Researcher: The target is the transcription elongation factor GreAB from Opitutae. Its site combines helices with a patch of strands and loops.

Target sequence: MDKALILQKIIESLEADLDQATAAARDSADSATHEESRSEGKYDTRGLETSYLASGQAQHALELRETLAATRAFAPPKFESASPVAIGALVQTLSTQGRELFFVSPASGGMDIQTTDGQTLTVISPKSPIGRELIGSKAGDRISAGGGKTVIRVS

Starting minibinder, 87 residues: MRFPSAKDARFGRPGDYLREIRIAVRFVEEAYRHASPPPARAIRRLAELLTRLAELIAGAPRPSRRRMRIFEDGYRLLSRFIQAALY

Folding the sequences together gives this model.
């Protein structure tokens, strides 16, 4: 599997997320301003709540910019068959639920990418529960995530 | 077991909003139990706000399109936080 393609798909997903967060922050801020100006909101706190949501969207957009910069700058190291899992690794696992494929991203996790052969690749962050278990693992090792998985391949 | 992607959530009918936020709240609780460091308290606050918004949508005879859109945008944000904490 081509890691340059994987990283490009992650970047594209993050760029789409950034556009959405930026647009949502602008829309929520406009809604909060209009509702506060019209001020029939004694029945609820919609203006305050939408202002809070706008701030959260703006902060998320800032975090996405940092994540994008880190991902764009990342050059995955080379992995050999005995290499321990590290950032940039592709990891195949086997469990009672079947085979799974993970990519340990430098910054972001929580997205699925379809490979060209139709498999699902799960992008995980090194700080997530499964990422923390995978980092340092080698082929043949077991991890406890999801009721138990065996690492089959690191590349 | 895995939190569904925000793009898989279906909205439109008044009951959809409560259904989706109730699913997400279960994963917020999972994130607090398992993530290290624990997620920011803002994630719980966002889930509480979205729950209140979903209740308003479900209870209104004609919920506004603006309120639904604000919920949907906030739901996307919450989903990203959950995924970042768990994956």
């Amino acid at each position: 599997m081509d890691k340059a393609l994987i990283l490009q798909k992650i970047i594209e997903s993050l760029e789409a997320d950034l556009d959405q967060a930026t647009a949502a922050a602008r829309d929520s801020a406009d809604s909060a301003t209009h509702e506060e100006s019209r001020s029939e909101g004694k029945y609820d706190t919609r203006g305050l709540e939408t202002s809070y949501l706008a701030s959260g969207q703006a902060q998320h957009a800032l975090e996405l910019r940092e994540t994008l910069a880190a991902t764009r700058a990342f050059a995955p190291p080379k992995f050999e068959s005995a290499s321990p899992v590290a950032i940039g690794a592709l990891v195949q696992t086997l469990s009672t639920q079947g085979r799974e494929l993970f990519f340990v991203s430098p910054a972001s996790g929580g997205m699925d990418i379809q490979t060209t052969d139709g498999q699902t690749l799960t992008v995980i962050s090194p700080k997530s529960p499964i990422g923390r278990e995978l980092i340092g693992s080698k082929a043949g090792d077991r991890i406890s995530a999801g009721g138990g998985k065996t690492v089959i391949r690191v590349s | 077991m895995r939190f569904p992607s925000a793009k898989d959530a279906r909205f439109g009918r008044p009951g959809d909003y409560l259904r989706e936020i109730r699913i997400a709240v279960r994963f917020v609780e999972e994130a607090y139990r398992h993530a290290s460091p624990p997620p920011a308290r803002a994630i719980r606050r966002l889930a509480e706000l979205l729950t209140r918004l979903a209740e308003l949508i479900a209870g209104a005879p004609r919920p506004s399109r603006r309120r639904m859109r604000i919920f949907e945008d906030g739901y996307r944000l919450l989903s990203r936080f959950i995924q970042a904490a768990l994956y």

What does the site offer?

Modeller: Acidic side chains such as Glu35, Glu49, Glu63 and Asp112, and packing surfaces around Tyr52 and His60. All structures and binding effects here are computed, not measured. Each trial modifies the parent sequence, meaning the best design so far, and only improvements carry forward.

Researcher: The first trial pairs Ile70→Val with Tyr87→Ser. Ile70, in binder helix 3, grazes target Ser31, Thr50 and Leu53; terminal Tyr87 makes backbone hydrogen bonds to target Ser125 and Ser128. Is this variant predicted to bind better?

Modeller: No, predicted worse. No reliable pose emerges, so the contacts cannot explain why.

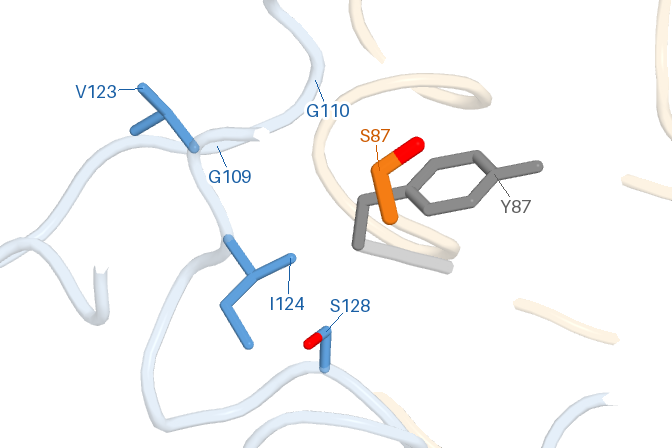
Tyr87→Ser near target Ile124 and Ser128, with the old side chain gray, the new one orange and target residues blue. In every panel, a dashed line is a polar contact in that particular model; only those that persist from model to model count as bonds in the text.

Researcher: Next come Ala42→Val and Asp73→Ile. Ala42, in helix 2, brushes target Tyr52. Asp73, in helix 3, rests on target Ala24 near Asp27, its backbone hydrogen-bonding to Gln57. Are the replacements tolerated?

Modeller: Yes, with predicted affinity about unchanged. Val42 has no steady partner, and Ile73 only skims the target. Removing repulsion from target Asp27 may offset the lost hydrogen bond, though contacts also shift elsewhere.

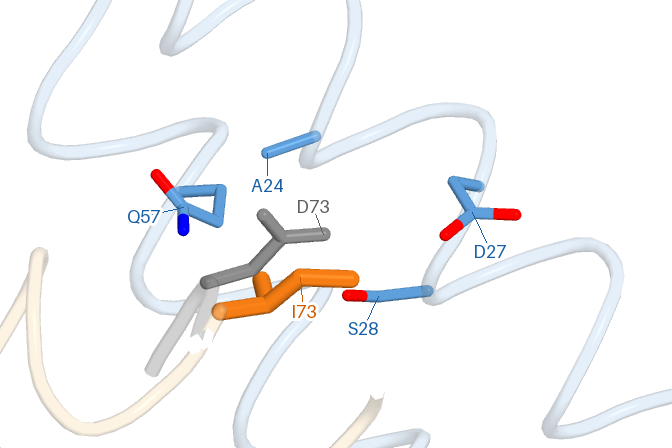
Asp73→Ile beside target Ala24, Asp27, Ser28 and Gln57.

Researcher: Consider Asp73→Phe, Gly74→Tyr, Arg80→Leu and Gln83→Asn, all in helix 3. Gly74 grazes target Leu53 and Gln57, Arg80 meets target Asp17 and His60, and Gln83 meets target Gly110. Is predicted affinity enhanced?

Modeller: No, it is predicted to diminish, and the binder's placement is uncertain. Two adjacent aromatic rings might crowd the interface, but no replacement is isolated.

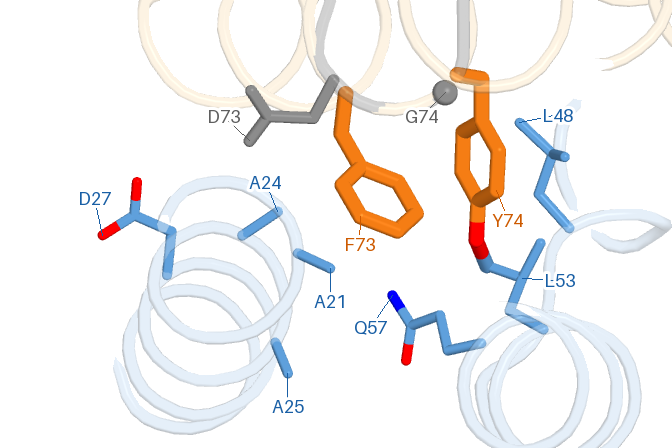
Asp73→Phe and Gly74→Tyr near target Ala24, Asp27, Leu53 and Gln57.

Researcher: Is Asp73→Ala alone, removing the acid near target Asp27, predicted to bind better?

Modeller: No, predicted comparable. Ala73 lightly touches target Ala24 and Gln57, suggesting that aspartate brings little net benefit or cost.

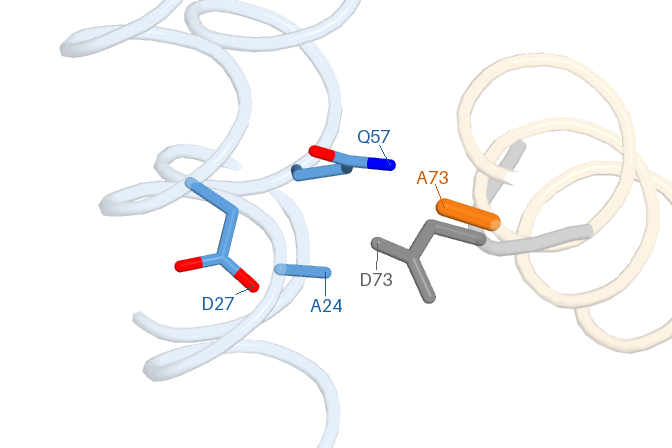
Asp73→Ala with target Ala24, Asp27 and Gln57.

Researcher: Are Leu53→Arg and Arg76→Val tolerated? Binder Leu53, in helix 2, hardly reaches target Glu49, and Arg76, in helix 3, brushes target Gln20.

Modeller: Yes, and predicted affinity even improves greatly, so both enter the parent sequence. Arg53 forms salt bridges with target Glu35 and Glu49 and hydrogen-bonds to Thr50 and the Arg46 backbone. Val76 settles against target Gln20. A long cation plausibly suits that acidic patch, although either replacement may contribute.

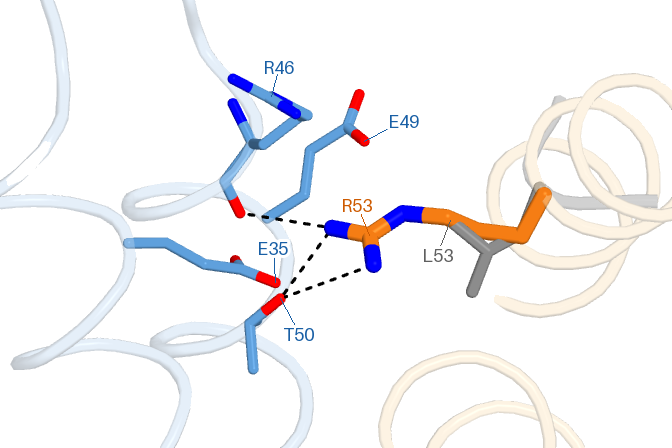
Leu53→Arg among target Glu35, Arg46, Glu49 and Thr50.

Researcher: Now Arg45→Thr with Arg80→Pro. Arg45, in helix 2, lies against target Tyr52. Arg80 currently pairs with target Asp17, touches His60 and hydrogen-bonds to the Gly110 backbone. Does predicted affinity rise?

Modeller: No, it is predicted to fall sharply, with no dependable pose. Proline probably disrupts helix 3, and shortening residue 45 may cost packing too.

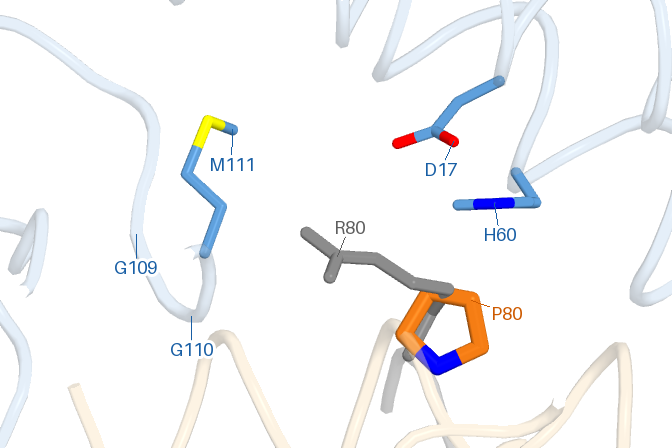
Arg80→Pro near target Asp17, His60 and Gly110.

Researcher: Phe81→Glu changes a helix 3 residue that skims target His60. Is it the better predicted binder?

Modeller: No, predicted comparable. Glu81 approaches the like charge of target Glu63, apparently at little net cost.

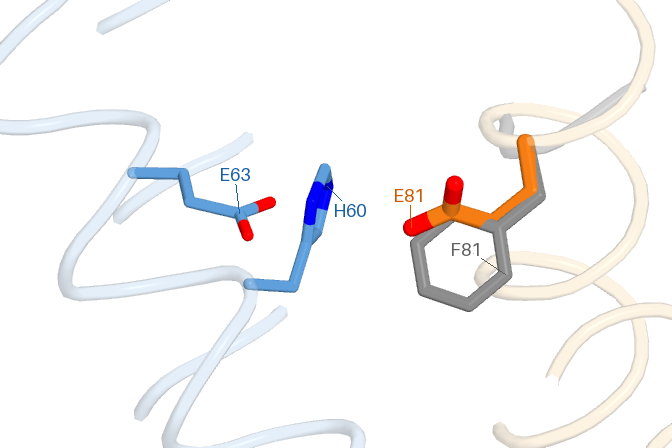
Phe81→Glu beside target His60 and Glu63.

Researcher: Take Leu49→Lys, Arg52→Tyr, Ile70→Arg and Asp73→Met. In helix 2, Leu49 touches target Glu49 and Arg52 forms a salt bridge with it. Ile70 rests on target Ser28 and Ser31, while Asp73 now also hydrogen-bonds to target Gln20. Are they tolerated?

Modeller: No, much predicted affinity is lost, and the pose is unresolved. Losing the salt bridge or the hydrophobic packing could matter, but these effects cannot be separated.

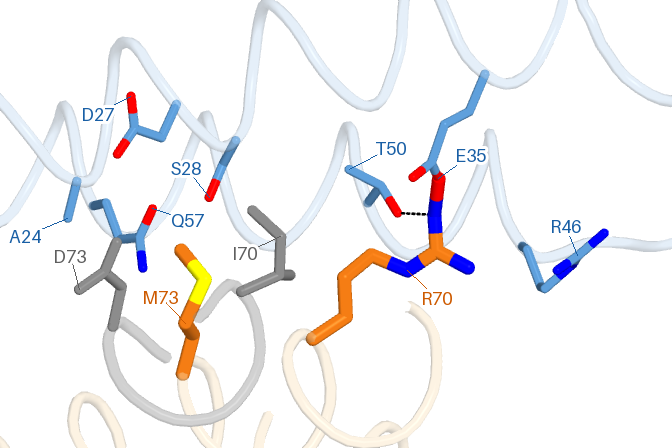
Ile70→Arg and Asp73→Met near target Ala24, Asp27, Ser28 and Thr50.

Researcher: Do Arg45→Lys and Val76→Tyr, at the contacts with target Tyr52 and Gln20, enhance predicted affinity?

Modeller: No, modelled affinity is greatly diminished. Both new residues keep those partners, so the contacts offer little explanation. Side-chain shape may matter at either position.

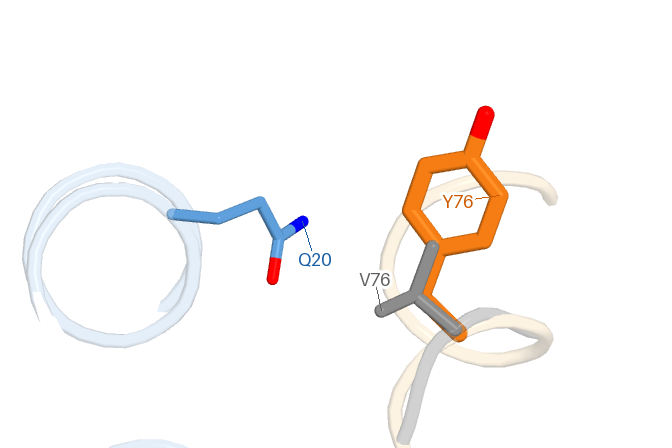
Val76→Tyr beside target Gln20.

Researcher: Another trial combines Ala42→Gln, Leu56→Arg, Arg80→Ser and Gln83→Arg. Leu56, in helix 2, lacks a steady partner; the others chiefly face target Tyr52, Asp17 and Gly110, respectively. Is this predicted to bind better?

Modeller: Yes, predicted better, and all four join the parent sequence. Arg56 pairs with target Glu49 and lies against Arg46. Arg83 pairs with target Asp112 and hydrogen-bonds to the Gly110 backbone. Gln42 and Ser80 make only glancing contact. The new salt bridges may outweigh the one lost to target Asp17.

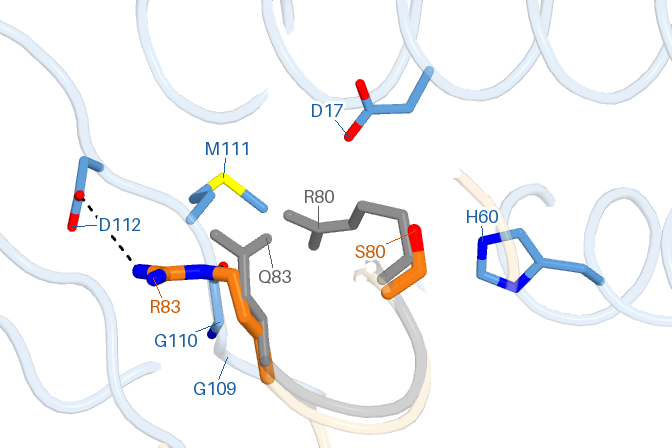
Gln83→Arg and Arg80→Ser with target Asp17, His60, Gly110 and Asp112.

Researcher: Are Arg83→Lys and Ala84→Met tolerated? Arg83 holds target Gly110 and Asp112, while neighbouring Ala84 grazes target Gly109.

Modeller: Yes, with computed affinity essentially unchanged. Lys83 still touches target Gly110 but lacks the salt bridge and hydrogen bond, and Met84 brushes target His60. Those bonds may be dispensable, or new packing of binder Tyr87 against target Gly110 may compensate.

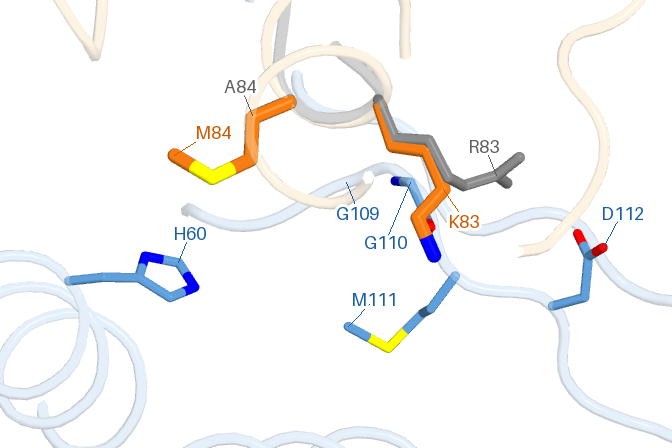
Arg83→Lys and Ala84→Met near target His60, Gly109, Gly110 and Asp112.

Researcher: Does Arg83→Tyr, at that same contact, enhance predicted affinity?

Modeller: No, it is predicted to decline. Tyr83 keeps only the packing against target Gly110. Since the lysine variant also lacks the salt bridge, the likelier cause is losing positive charge or adding a bulky ring.

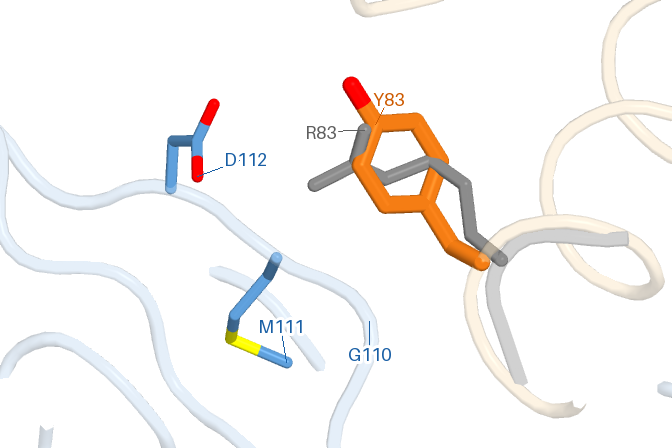
Arg83→Tyr with target Gly110, Met111 and Asp112.

Researcher: Ser80→Asn alters a faint contact with target His60. Is it predicted to bind better?

Modeller: No, predicted comparable. Asn80 touches that histidine just as lightly, so neither small polar residue seems to contribute much.

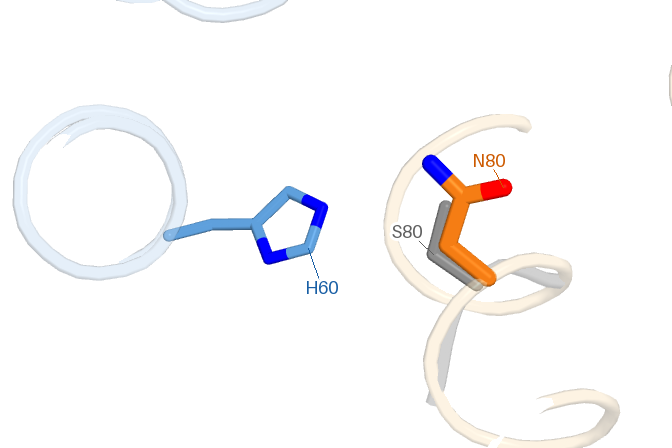
Ser80→Asn beside target His60.

Researcher: Is Pro39→Arg tolerated? Pro39, in helix 2, has no lasting target contact.

Modeller: Yes, and predicted affinity even improves, so it joins the parent sequence. Arg39 forms a salt bridge with target Glu63, and binder Leu46 now meets target Tyr52. The added charge pair probably helps, and removing proline may also adjust the helix.

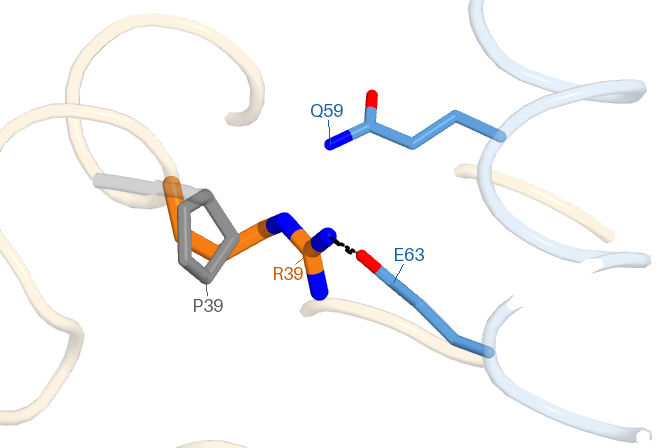
Pro39→Arg near target Gln59 and Glu63.

Researcher: What about Arg56→Glu with Leu77→Phe? Arg56 pairs with target Glu49 beside the like-charged Arg46. Leu77, in helix 3, nestles against target Gly56, Gln57 and His60. Is predicted affinity enhanced?

Modeller: No, modelled affinity is diminished. Glu56 loses the salt bridge and scarcely reaches target Arg46. Phe77 keeps leucine's partners and adds target Leu53, while binder Asp73 loses its bond to target Gln57. Either charge reversal or the larger ring could be responsible.

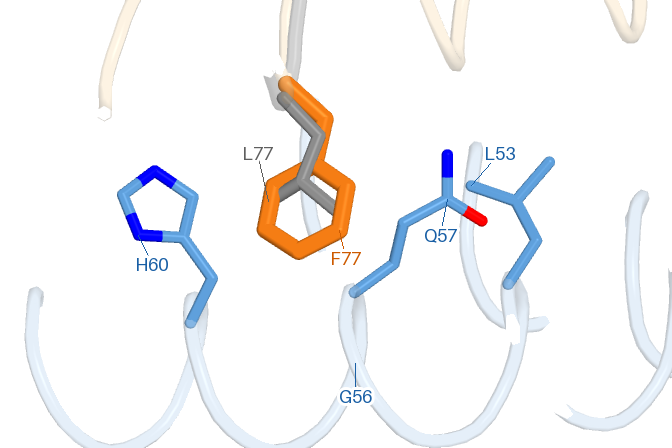
Leu77→Phe among target Leu53, Gly56, Gln57 and His60.

Researcher: Which design ranks highest overall?

Modeller: The one carrying Pro39→Arg, Ala42→Gln, Leu53→Arg, Leu56→Arg, Arg76→Val, Arg80→Ser and Gln83→Arg. It is predicted to bind far better than the start, with a confidently modelled interface.

Final sequence: MRFPSAKDARFGRPGDYLREIRIAVRFVEEAYRHASPPRARQIRRLAELLTRRAERIAGAPRPSRRRMRIFEDGYVLLSSFIRAALY

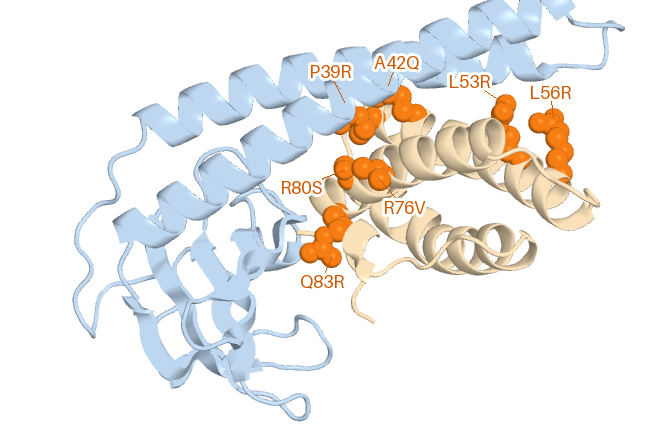
The final complex, with the target pale blue, the binder pale orange and side chains that differ from the start as orange spheres.

Researcher: What does this target want from a binder?

Modeller: The predictions favor arginines facing its acids: binder positions 52, 53 and 56 around target Glu49, with 53 also reaching Glu35, and position 39 at target Glu63. Position 83, near target Asp112, suits arginine and apparently lysine. Among the gains, only that of Arg39 comes from a single replacement.

For packing, they favor keeping Arg45 and Leu46 on target Tyr52, aliphatic side chains at binder positions 49, 70, 76 and 77, and Tyr87 by the target's Ser125 loop. Binder positions 73, 80 and 81 accept some variety. They disfavor tyrosine at 83 and, less certainly because the replacements come in groups, proline at 80, an acid at 56 and aromatic rings at 74, 76 or 77.